# Nanobody mutations at the interface with a HigA family antidote protein

The target was a bacterial addiction module antidote protein of the HigA family, possibly a single domain of it. Its binding site was a largely helical surface that combined hydrophobic and acidic side chains with a short polar loop.

Target sequence: MKSLRDPQRPPTHPGAILREDVLPALRITQTEFARLLGVSRLTVSELVNEKRAMSPSMAVRLEILLNTSAETWLKMQQSRDLWEARRESTGIAVKPLPARYLAALDMQE

Starting nanobody: QLQLVESGGGLVQAGGSMRLSCAASRNIDFLVVGWHRQAPGKQRELVAKIYLRFIDYADSVKGRFTISRDNTKNTVYLQMNSLKVEDTAVYYCAARKASSSYAYWGQGTQVTVSS

Here is the predicted structure of the unmutated complex.
């Protein structure tokens, strides 16, 4: 049997909070939640299934509806997006800025 | 792991006011946060709780106590007005996920109401 430690878990997607905590606690369907938010059911479905990013517009709608700060929602999404982007950037051909550009900065003075 | 630290307790005369604070080590917007109290020789009881937009109070404190949350400071408050001697207790802050019975507890702060 091979035992592997999971060295990294992705940051929690804000949709998971809605799916696992908020919607069950409120005993509310995705359809009714969409109605209360003024968005399509598809938008809610994609968000809670982590197929759609939390947008600033949605974060504000949730702040009004639930009294949860829009900044908290967006910070969660930012952490998830950065984690995904950093994983995808391994092997990208972008390299640190070469030191020769530092000399150009000195030439300005 | 979530740490909760209560503050603001002390000695106050009956009819007075006092504000307790519960500072959390991380964001608590999505948690059920409650104030509980335990008087000597009595069972610990829920005083007030806040979850999302919803707030609830024990009958014994309605109209006198107000719970609130400052999401920018990860802090929940209990404003206690028109204090009575029977409000004397150790006050505890507790936080849990709505889907879980497991709560994180603070160490408590003493409130003593003298006549």
């Amino acid at each position: 049997m091979k035992s592997l430690r999971d060295p990294q878990r992705p940051p929690t997607h804000p949709g998971a909070i809605l799916r696992e905590d908020v919607l069950p606690a409120l005993r509310i369907t995705q359809t009714e939640f969409a109605r209360l938010l003024g968005v399509s059911r598809l938008t809610v479905s994609e968000l809670v299934n982590e197929k759609r990013a939390m947008s600033p517009s949605m974060a504000v709608r949730l702040e009004i509806l639930l009294n949860t700060s829009a900044e908290t929602w967006l910070k969660m999404q930012q952490s998830r997006d950065l984690w995904e982007a950093r994983r995808e950037s391994t092997g990208i051909a972008v390299k640190p800025l070469p030191a020769r550009y530092l000399a150009a900065l000195d030439m300005q003075e | 792991q979530l740490q909760l630290v209560e503050s603001g307790g002390g000695l106050v005369q009956a009819g007075g006011s006092m504000r307790l604070s519960c500072a959390a080590s991380r964001n608590i917007d999505f948690l059920v946060v409650g104030w509980h109290r335990q008087a000597p020789g009595k069972q610990r009881e829920l005083v007030a709780k806040i979850y999302l937009r919803f707030i609830d109070y024990a009958d014994s404190v309605k109209g006198r106590f107000t719970i609130s949350r400052d999401n920018t400071k990860n802090t929940v408050y209990l404003q206690m007005n028109s204090l009575k001697v029977e409000d004397t207790a150790v006050y505890y802050c507790a936080a849990r996920k709505a889907s879980s019975s497991y709560a994180y507890w603070g160490q408590g702060t003493q409130v003593t109401v003298s006549s």

Residues were numbered sequentially along each chain, not by an antibody scheme. All structures and changes in binding were computed predictions rather than laboratory measurements.

In the starting model, the nanobody's CDR1 lay against the target helix bearing T72, W73 and M76, with binder N27 hydrogen-bonded to T72. CDR2 met target A25, L26 and the stretch from I64 to N67, while CDR3 reached target D21. Framework residues R69 and N71 formed hydrogen bonds to the backbone of target N67. This design served as the initial lead, and each mutant was built from and compared with the current lead.

1. R53K+F54P changed neighbouring CDR2 residues. R53 had hydrogen-bonded to the backbone of target I64, L65 and L66 and rested against N67, while F54 had touched target L26. The mutant ranked lower and was set aside. It could not be placed reliably on the target, and the effects of the two mutations could not be separated.

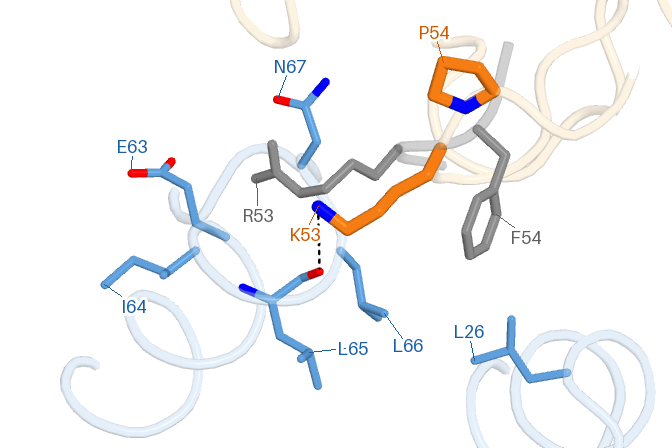
R53K+F54P near target L26 and E63 to N67, with old side chains in gray, new ones in orange and target residues in blue. Throughout, dashed lines are the polar contacts of just the one model drawn; the description keeps to bonds found in a majority of the models.

2. D29E lengthened an acidic CDR1 side chain that had hydrogen-bonded to target T72 and the backbone of S69. The modelled interface improved, and the mutant became the current lead. E29 kept those bonds, added one to the S69 side chain and lay against target T68 and T72. The extra methylene probably brought the carboxylate within better reach of these hydrogen-bond donors.

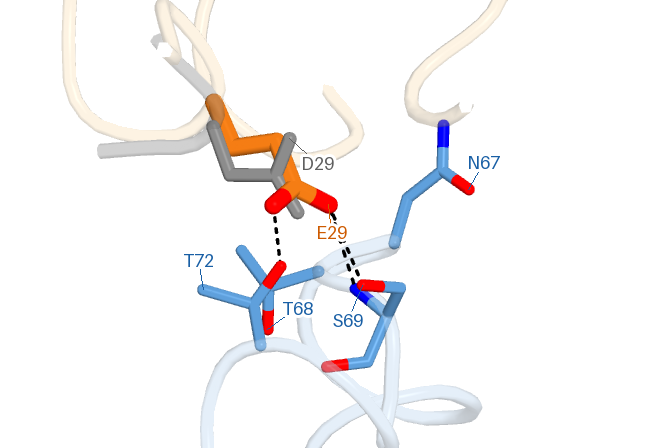
D29E beside target N67, T68, S69 and T72.

3. F30L replaced a CDR1 aromatic ring that had sat among target I17, T68, T72, W73 and M76. The mutation was predicted to be harmless but offered no advantage, so F30 stayed. Leucine retained contact with I17, T68 and W73, which suggested that a smaller hydrophobic group could cover enough of this patch.

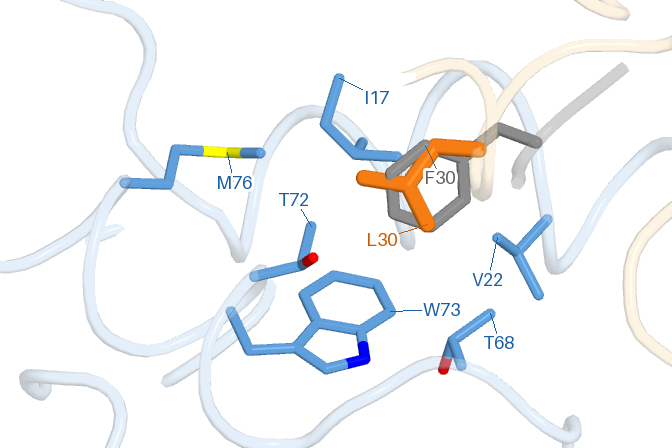
F30L among target I17, V22, T68, T72, W73 and M76.

4. E29H put an imidazole in place of the carboxylate bonded to target S69 and T72. This was predicted to diminish binding, and E29 was retained. No dependable binding geometry emerged, although histidine, bulkier and lacking the negative charge, may have been a poorer partner for the target's hydroxyl and backbone groups.

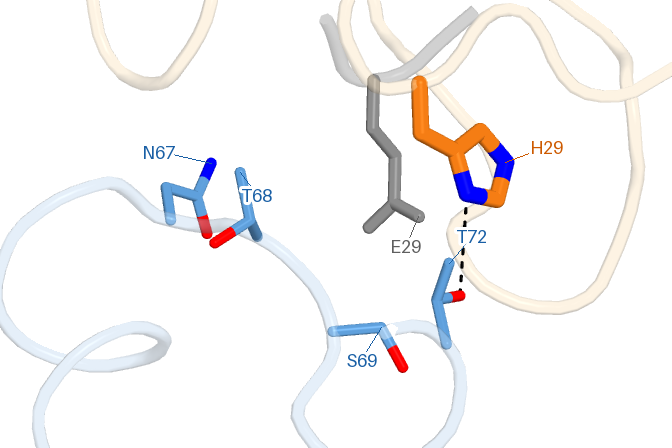
E29H alongside target N67, T68, S69 and T72.

5. F30W enlarged the ring lying against target I17, T68, T72, W73 and M76. The modelled interface deteriorated, leaving the current lead unchanged. Tryptophan kept these contacts except for T68, and binder K97 came to touch target D21. The indole was perhaps too large to settle comfortably into the patch.

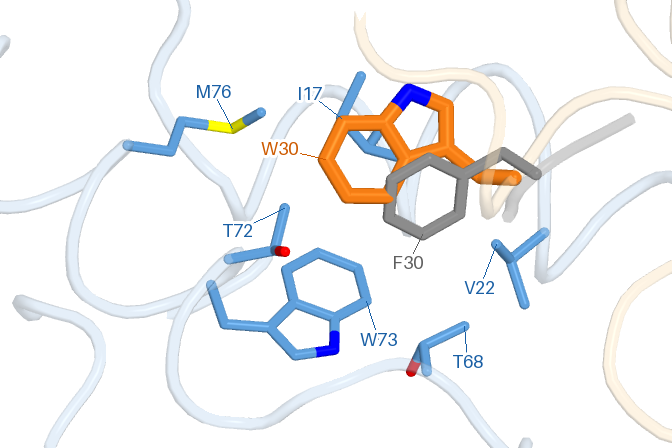
F30W with target I17, V22, T68, T72, W73 and M76.

6. F30T introduced a short, branched, polar side chain where phenylalanine had covered the patch around target I17 and W73. The mutant ranked far lower and was discarded. Its position on the target was uncertain, but threonine plausibly offered too little nonpolar surface to replace the ring.

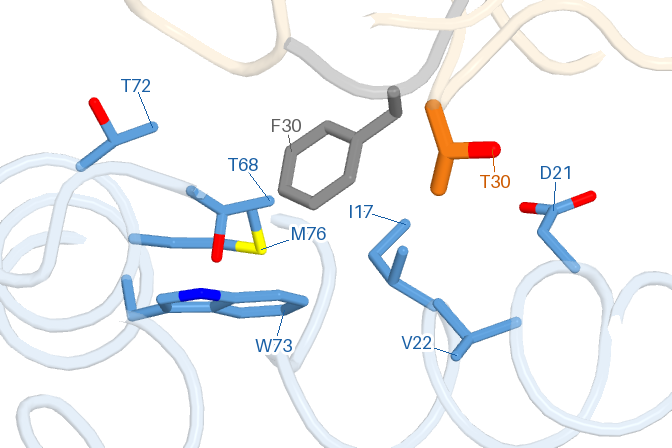
F30T near target I17, D21, V22, T68, T72, W73 and M76.

7. F30Y added a hydroxyl to the same ring, whose neighbours included target I17, W73 and M76. The mutation was predicted to destabilize the complex severely and was not kept. The model gave no trustworthy arrangement to inspect. One possible cause was the cost of burying a polar group in a confined, mostly hydrophobic space.

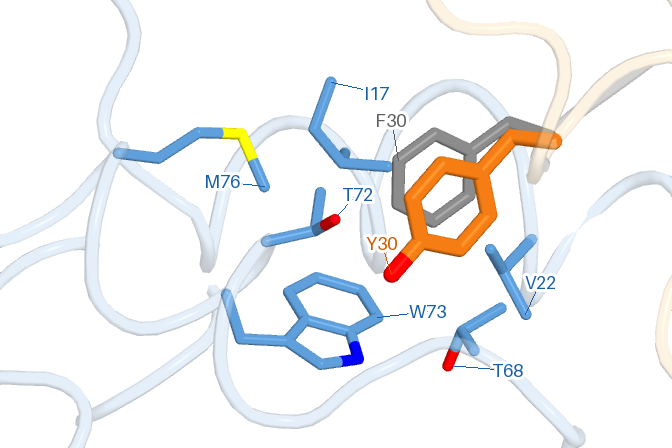
F30Y laid onto the earlier design's pose, with target I17, V22, T68, T72, W73 and M76.

8. K97R exchanged one basic residue for another in CDR3, where lysine had made no consistent contact with the target. It was predicted to boost binding and was carried forward. R97 formed salt bridges with target E20 and D21. Its longer reach and broad guanidinium group probably allowed it to engage the adjacent carboxylates together.

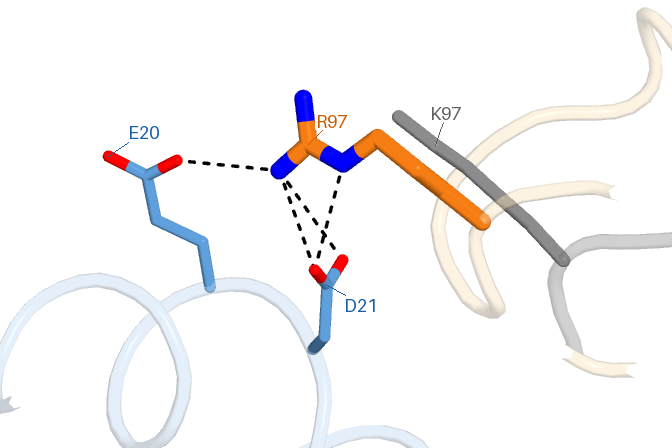
K97R opposite target E20 and D21.

9. S99K placed another positive charge in CDR3, replacing a serine that had bonded to target D21 through both backbone and side chain. The ranking hardly moved, and S99 remained. K99 lay against target P24 instead, binder L52 gained contact with target L26, and R97 lost its salt bridge to target E20. These gains and losses may have cancelled.

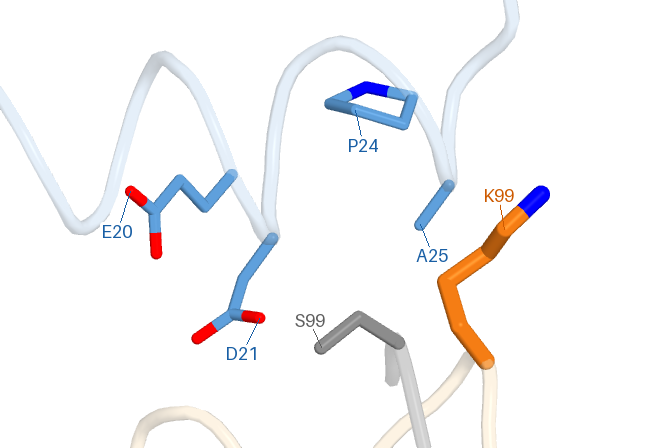
S99K near target E20, D21, P24 and A25.

10. F30L was tested again, now alongside R97, replacing the ring that touched target I17, T68, T72, W73 and M76. Here it was predicted to be helpful, and the mutant became the current lead. L30 reached all of those residues but M76. Elsewhere, binder R53 settled against target L66, and binder R97 and A98 against target D21. The smaller side chain may have let the nanobody seat more closely, an advantage that appeared only once arginine was present.

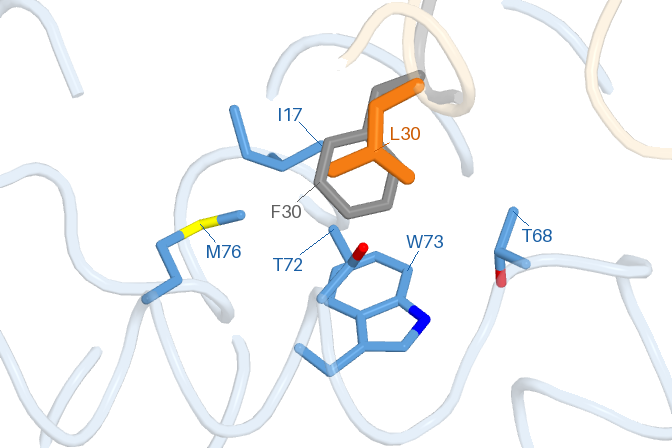
F30L beside target I17, T68, T72, W73 and M76.

11. R97P substituted proline for the CDR3 arginine paired with target E20 and D21. The modelled interface deteriorated sharply, so R97 stayed. Proline only grazed D21. Loss of the salt bridges was the likely cause, perhaps compounded by proline's constraint on the loop backbone.

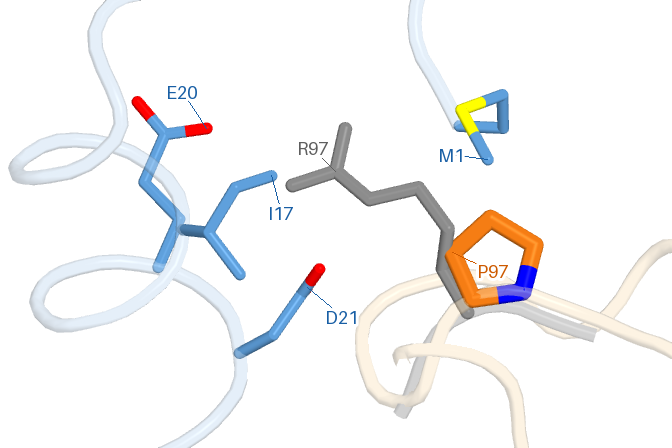
R97P with target M1, I17, E20 and D21.

12. Y51V shortened a CDR2 side chain that had rested on target A25. Predicted binding was greatly diminished, and the mutant was dropped. No reliable placement was obtained, and the modest original contact did not explain so large an effect. The tyrosine may also have supported the shape of the binding loops.

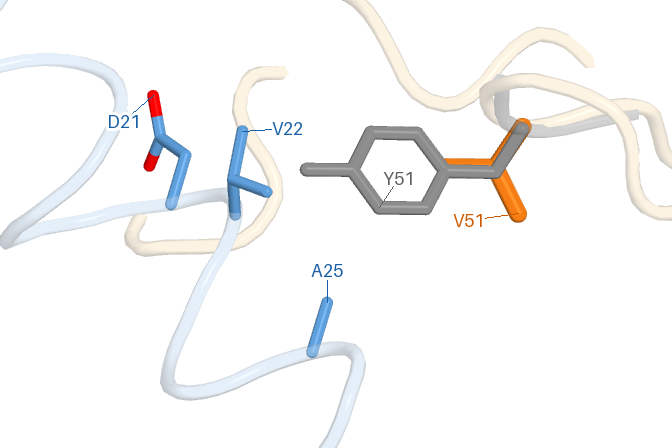
Y51V near target D21, V22 and A25.

13. R97Q offered a neutral amide in place of the charge that had bridged target E20 and D21. The mutant ranked lower than the current lead and was not adopted. Q97 hydrogen-bonded to D21, and the backbone of binder S99 gained a bond to the same residue. Neutral hydrogen bonds apparently could not make up for the lost charge pairing.

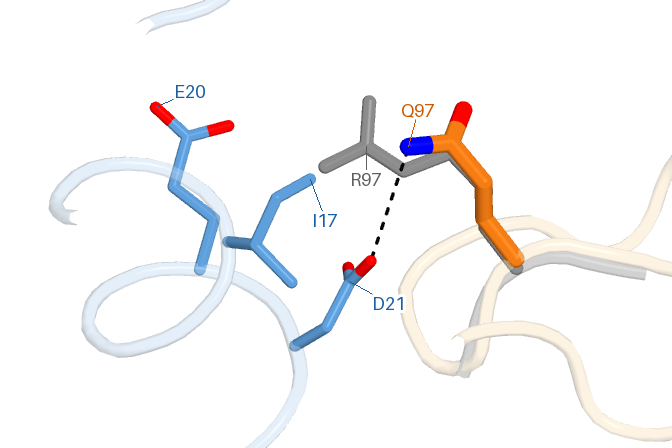
R97Q beside target I17, E20 and D21.

14. R26K altered a basic CDR1 residue that had no persistent partner on the target. It was predicted to be harmless, without being helpful, and R26 was retained. Lysine likewise found no partner, although binder L30 gained contact with target M76. The result was consistent with a position at the margin of the interface.

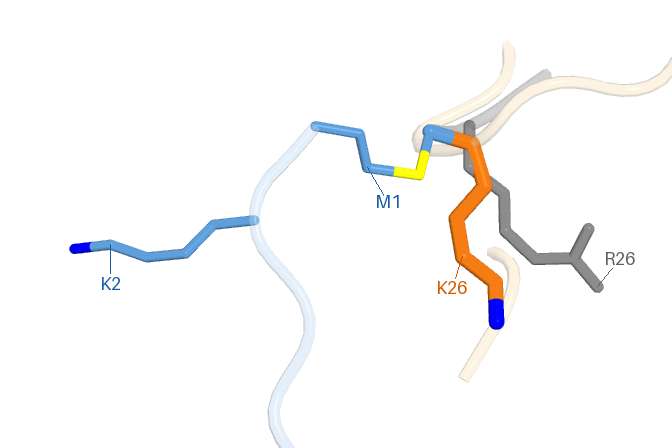
R26K with target M1 and K2.

15. L52V+R97P combined mutations in CDR2 and CDR3. L52 had touched target V22 and L66, and R97 had paired with target E20 and D21. Together they were predicted to be very harmful, and neither was kept. V52 contacted target L66 and T68, P97 scarcely reached D21, and the backbone of binder S99 gained a bond to D21. Since R97P alone had caused a large decline, little could be concluded about L52V.

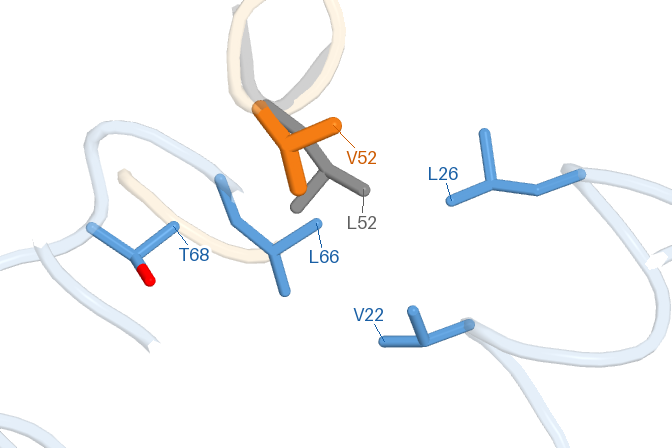
L52V among target V22, L26, L66 and T68.

16. R26S+F54V reduced two large side chains: R26 in CDR1, which had no lasting target contact, and F54 in CDR2, which had leaned on target L26. The pair was predicted to stabilize the complex, and both entered the current lead. S26 remained free of steady contacts, and V54 only brushed target L26. Binder L52 now met that leucine and framework N71 bonded to the backbone of target N67, while binder R53 lost its backbone bond to target L66. A small repositioning of CDR2 may have helped, but neither mutation could be credited alone.

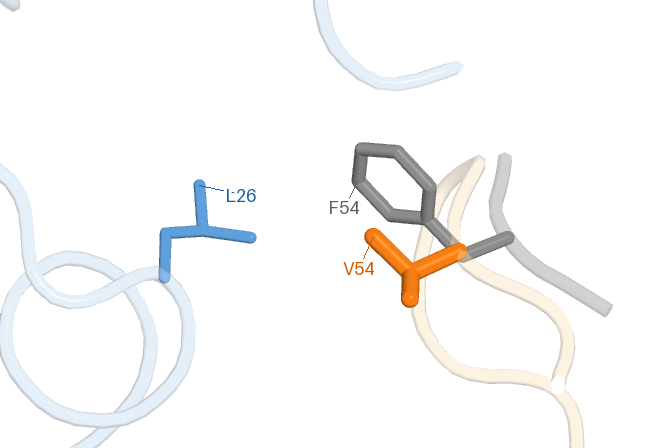
F54V next to target L26.

17. E29L placed a hydrophobic side chain where glutamate had hydrogen-bonded to target S69 and T72. The modelled interface deteriorated, and the current lead stood. Leucine made only glancing contact with target T68, S69 and T72, although binder N71 gained a further bond to target N67. Leucine's lack of a side-chain hydrogen-bond acceptor probably accounted for the decline.

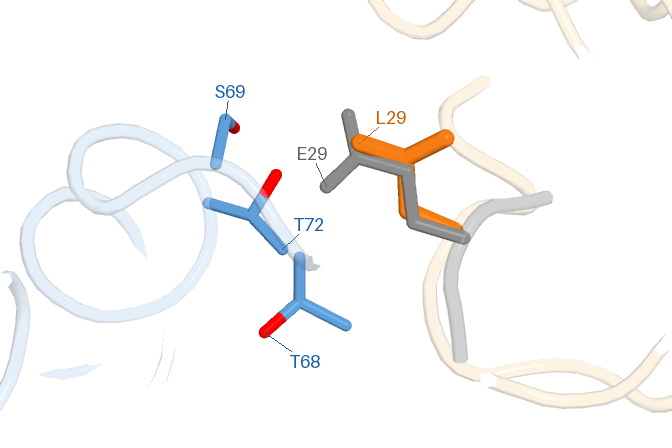
E29L alongside target T68, S69 and T72.

18. L30W installed an indole where leucine had contacted target T68, T72 and W73. The mutant ranked far lower and was rejected. W30 kept those contacts and added target M76, while binder E29 came against T68. The contacts alone did not explain the loss, but as with F30W, excess bulk was a plausible cause.

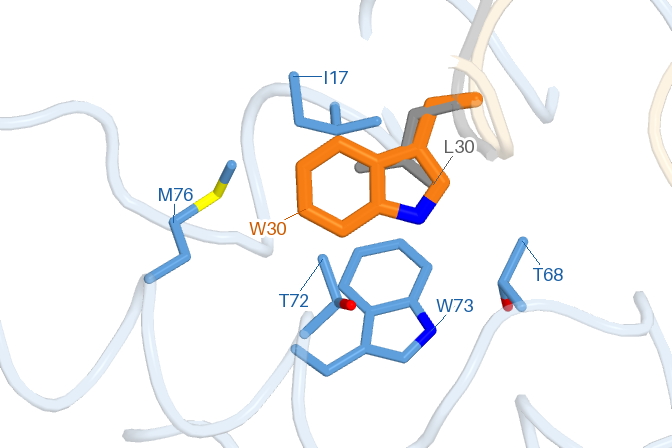
L30W among target I17, T68, T72, W73 and M76.

19. L30N+R53K changed both CDR1 and CDR2. L30 had lain against target T68, T72 and W73, while R53 had bonded to the backbone of target I64 and L65 and touched L66 and N67. The combination was predicted to destabilize the complex strongly and was not carried forward. Its binding geometry was unresolved. A polar amide in the hydrophobic patch and loss of the guanidinium could each have contributed, but neither was tested alone.

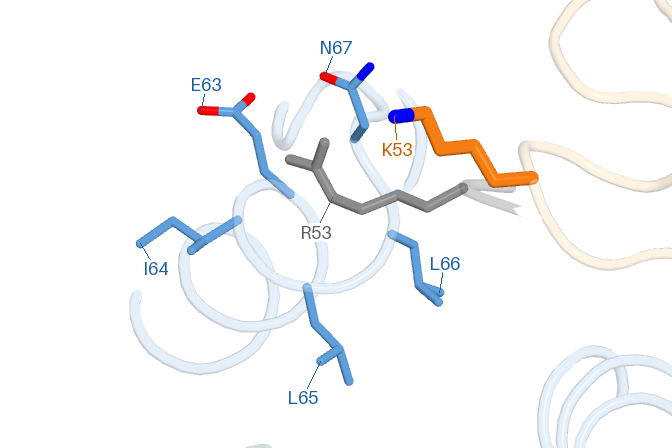
R53K beside target E63, I64, L65, L66 and N67.

The best design overall was mutant 16, which carried R26S+D29E+F30L+F54V+K97R relative to the starting nanobody. It ranked far higher than the start, and its interface was predicted with confidence.

Final nanobody: QLQLVESGGGLVQAGGSMRLSCAASSNIELLVVGWHRQAPGKQRELVAKIYLRVIDYADSVKGRFTISRDNTKNTVYLQMNSLKVEDTAVYYCAARRASSSYAYWGQGTQVTVSS

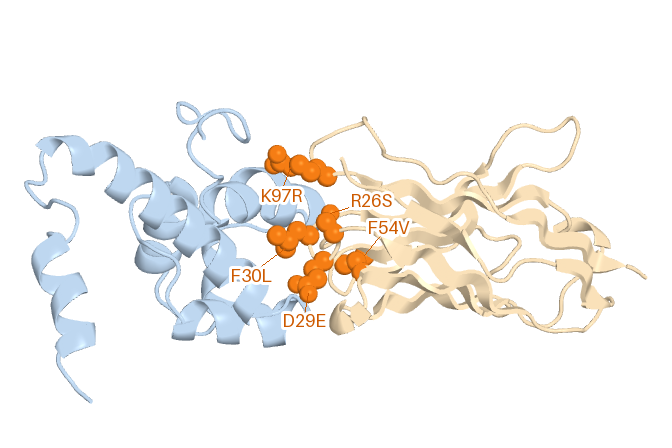
The whole final complex, with the target in pale blue, the binder in pale orange and side chains that differ from the start as orange spheres.

Taken together, the predictions favored a binder that matched each part of the site with suitable chemistry. At binder position 29, glutamate served the hydrogen-bond donors of target S69 and T72 better than aspartate, histidine or leucine. At position 30, the patch around target T68, T72 and W73 suited a moderately sized hydrophobe, with leucine equalling phenylalanine at first and surpassing it alongside R97. At position 97, arginine was the preferred partner for target E20 and D21, a role that lysine did not fill despite its charge.

In CDR2, the predictions favored keeping Y51 against target A25. The best model also placed binder L52 among target V22, L26 and L66, and used R53, R69 and N71 to bond to the target backbone at I64, L65 and N67, although their individual contributions were not isolated. Smaller residues at binder positions 26 and 54 were favored as a pair. The predictions argued against polar or oversized side chains at position 30, valine at 51, and glutamine or, especially, proline at 97.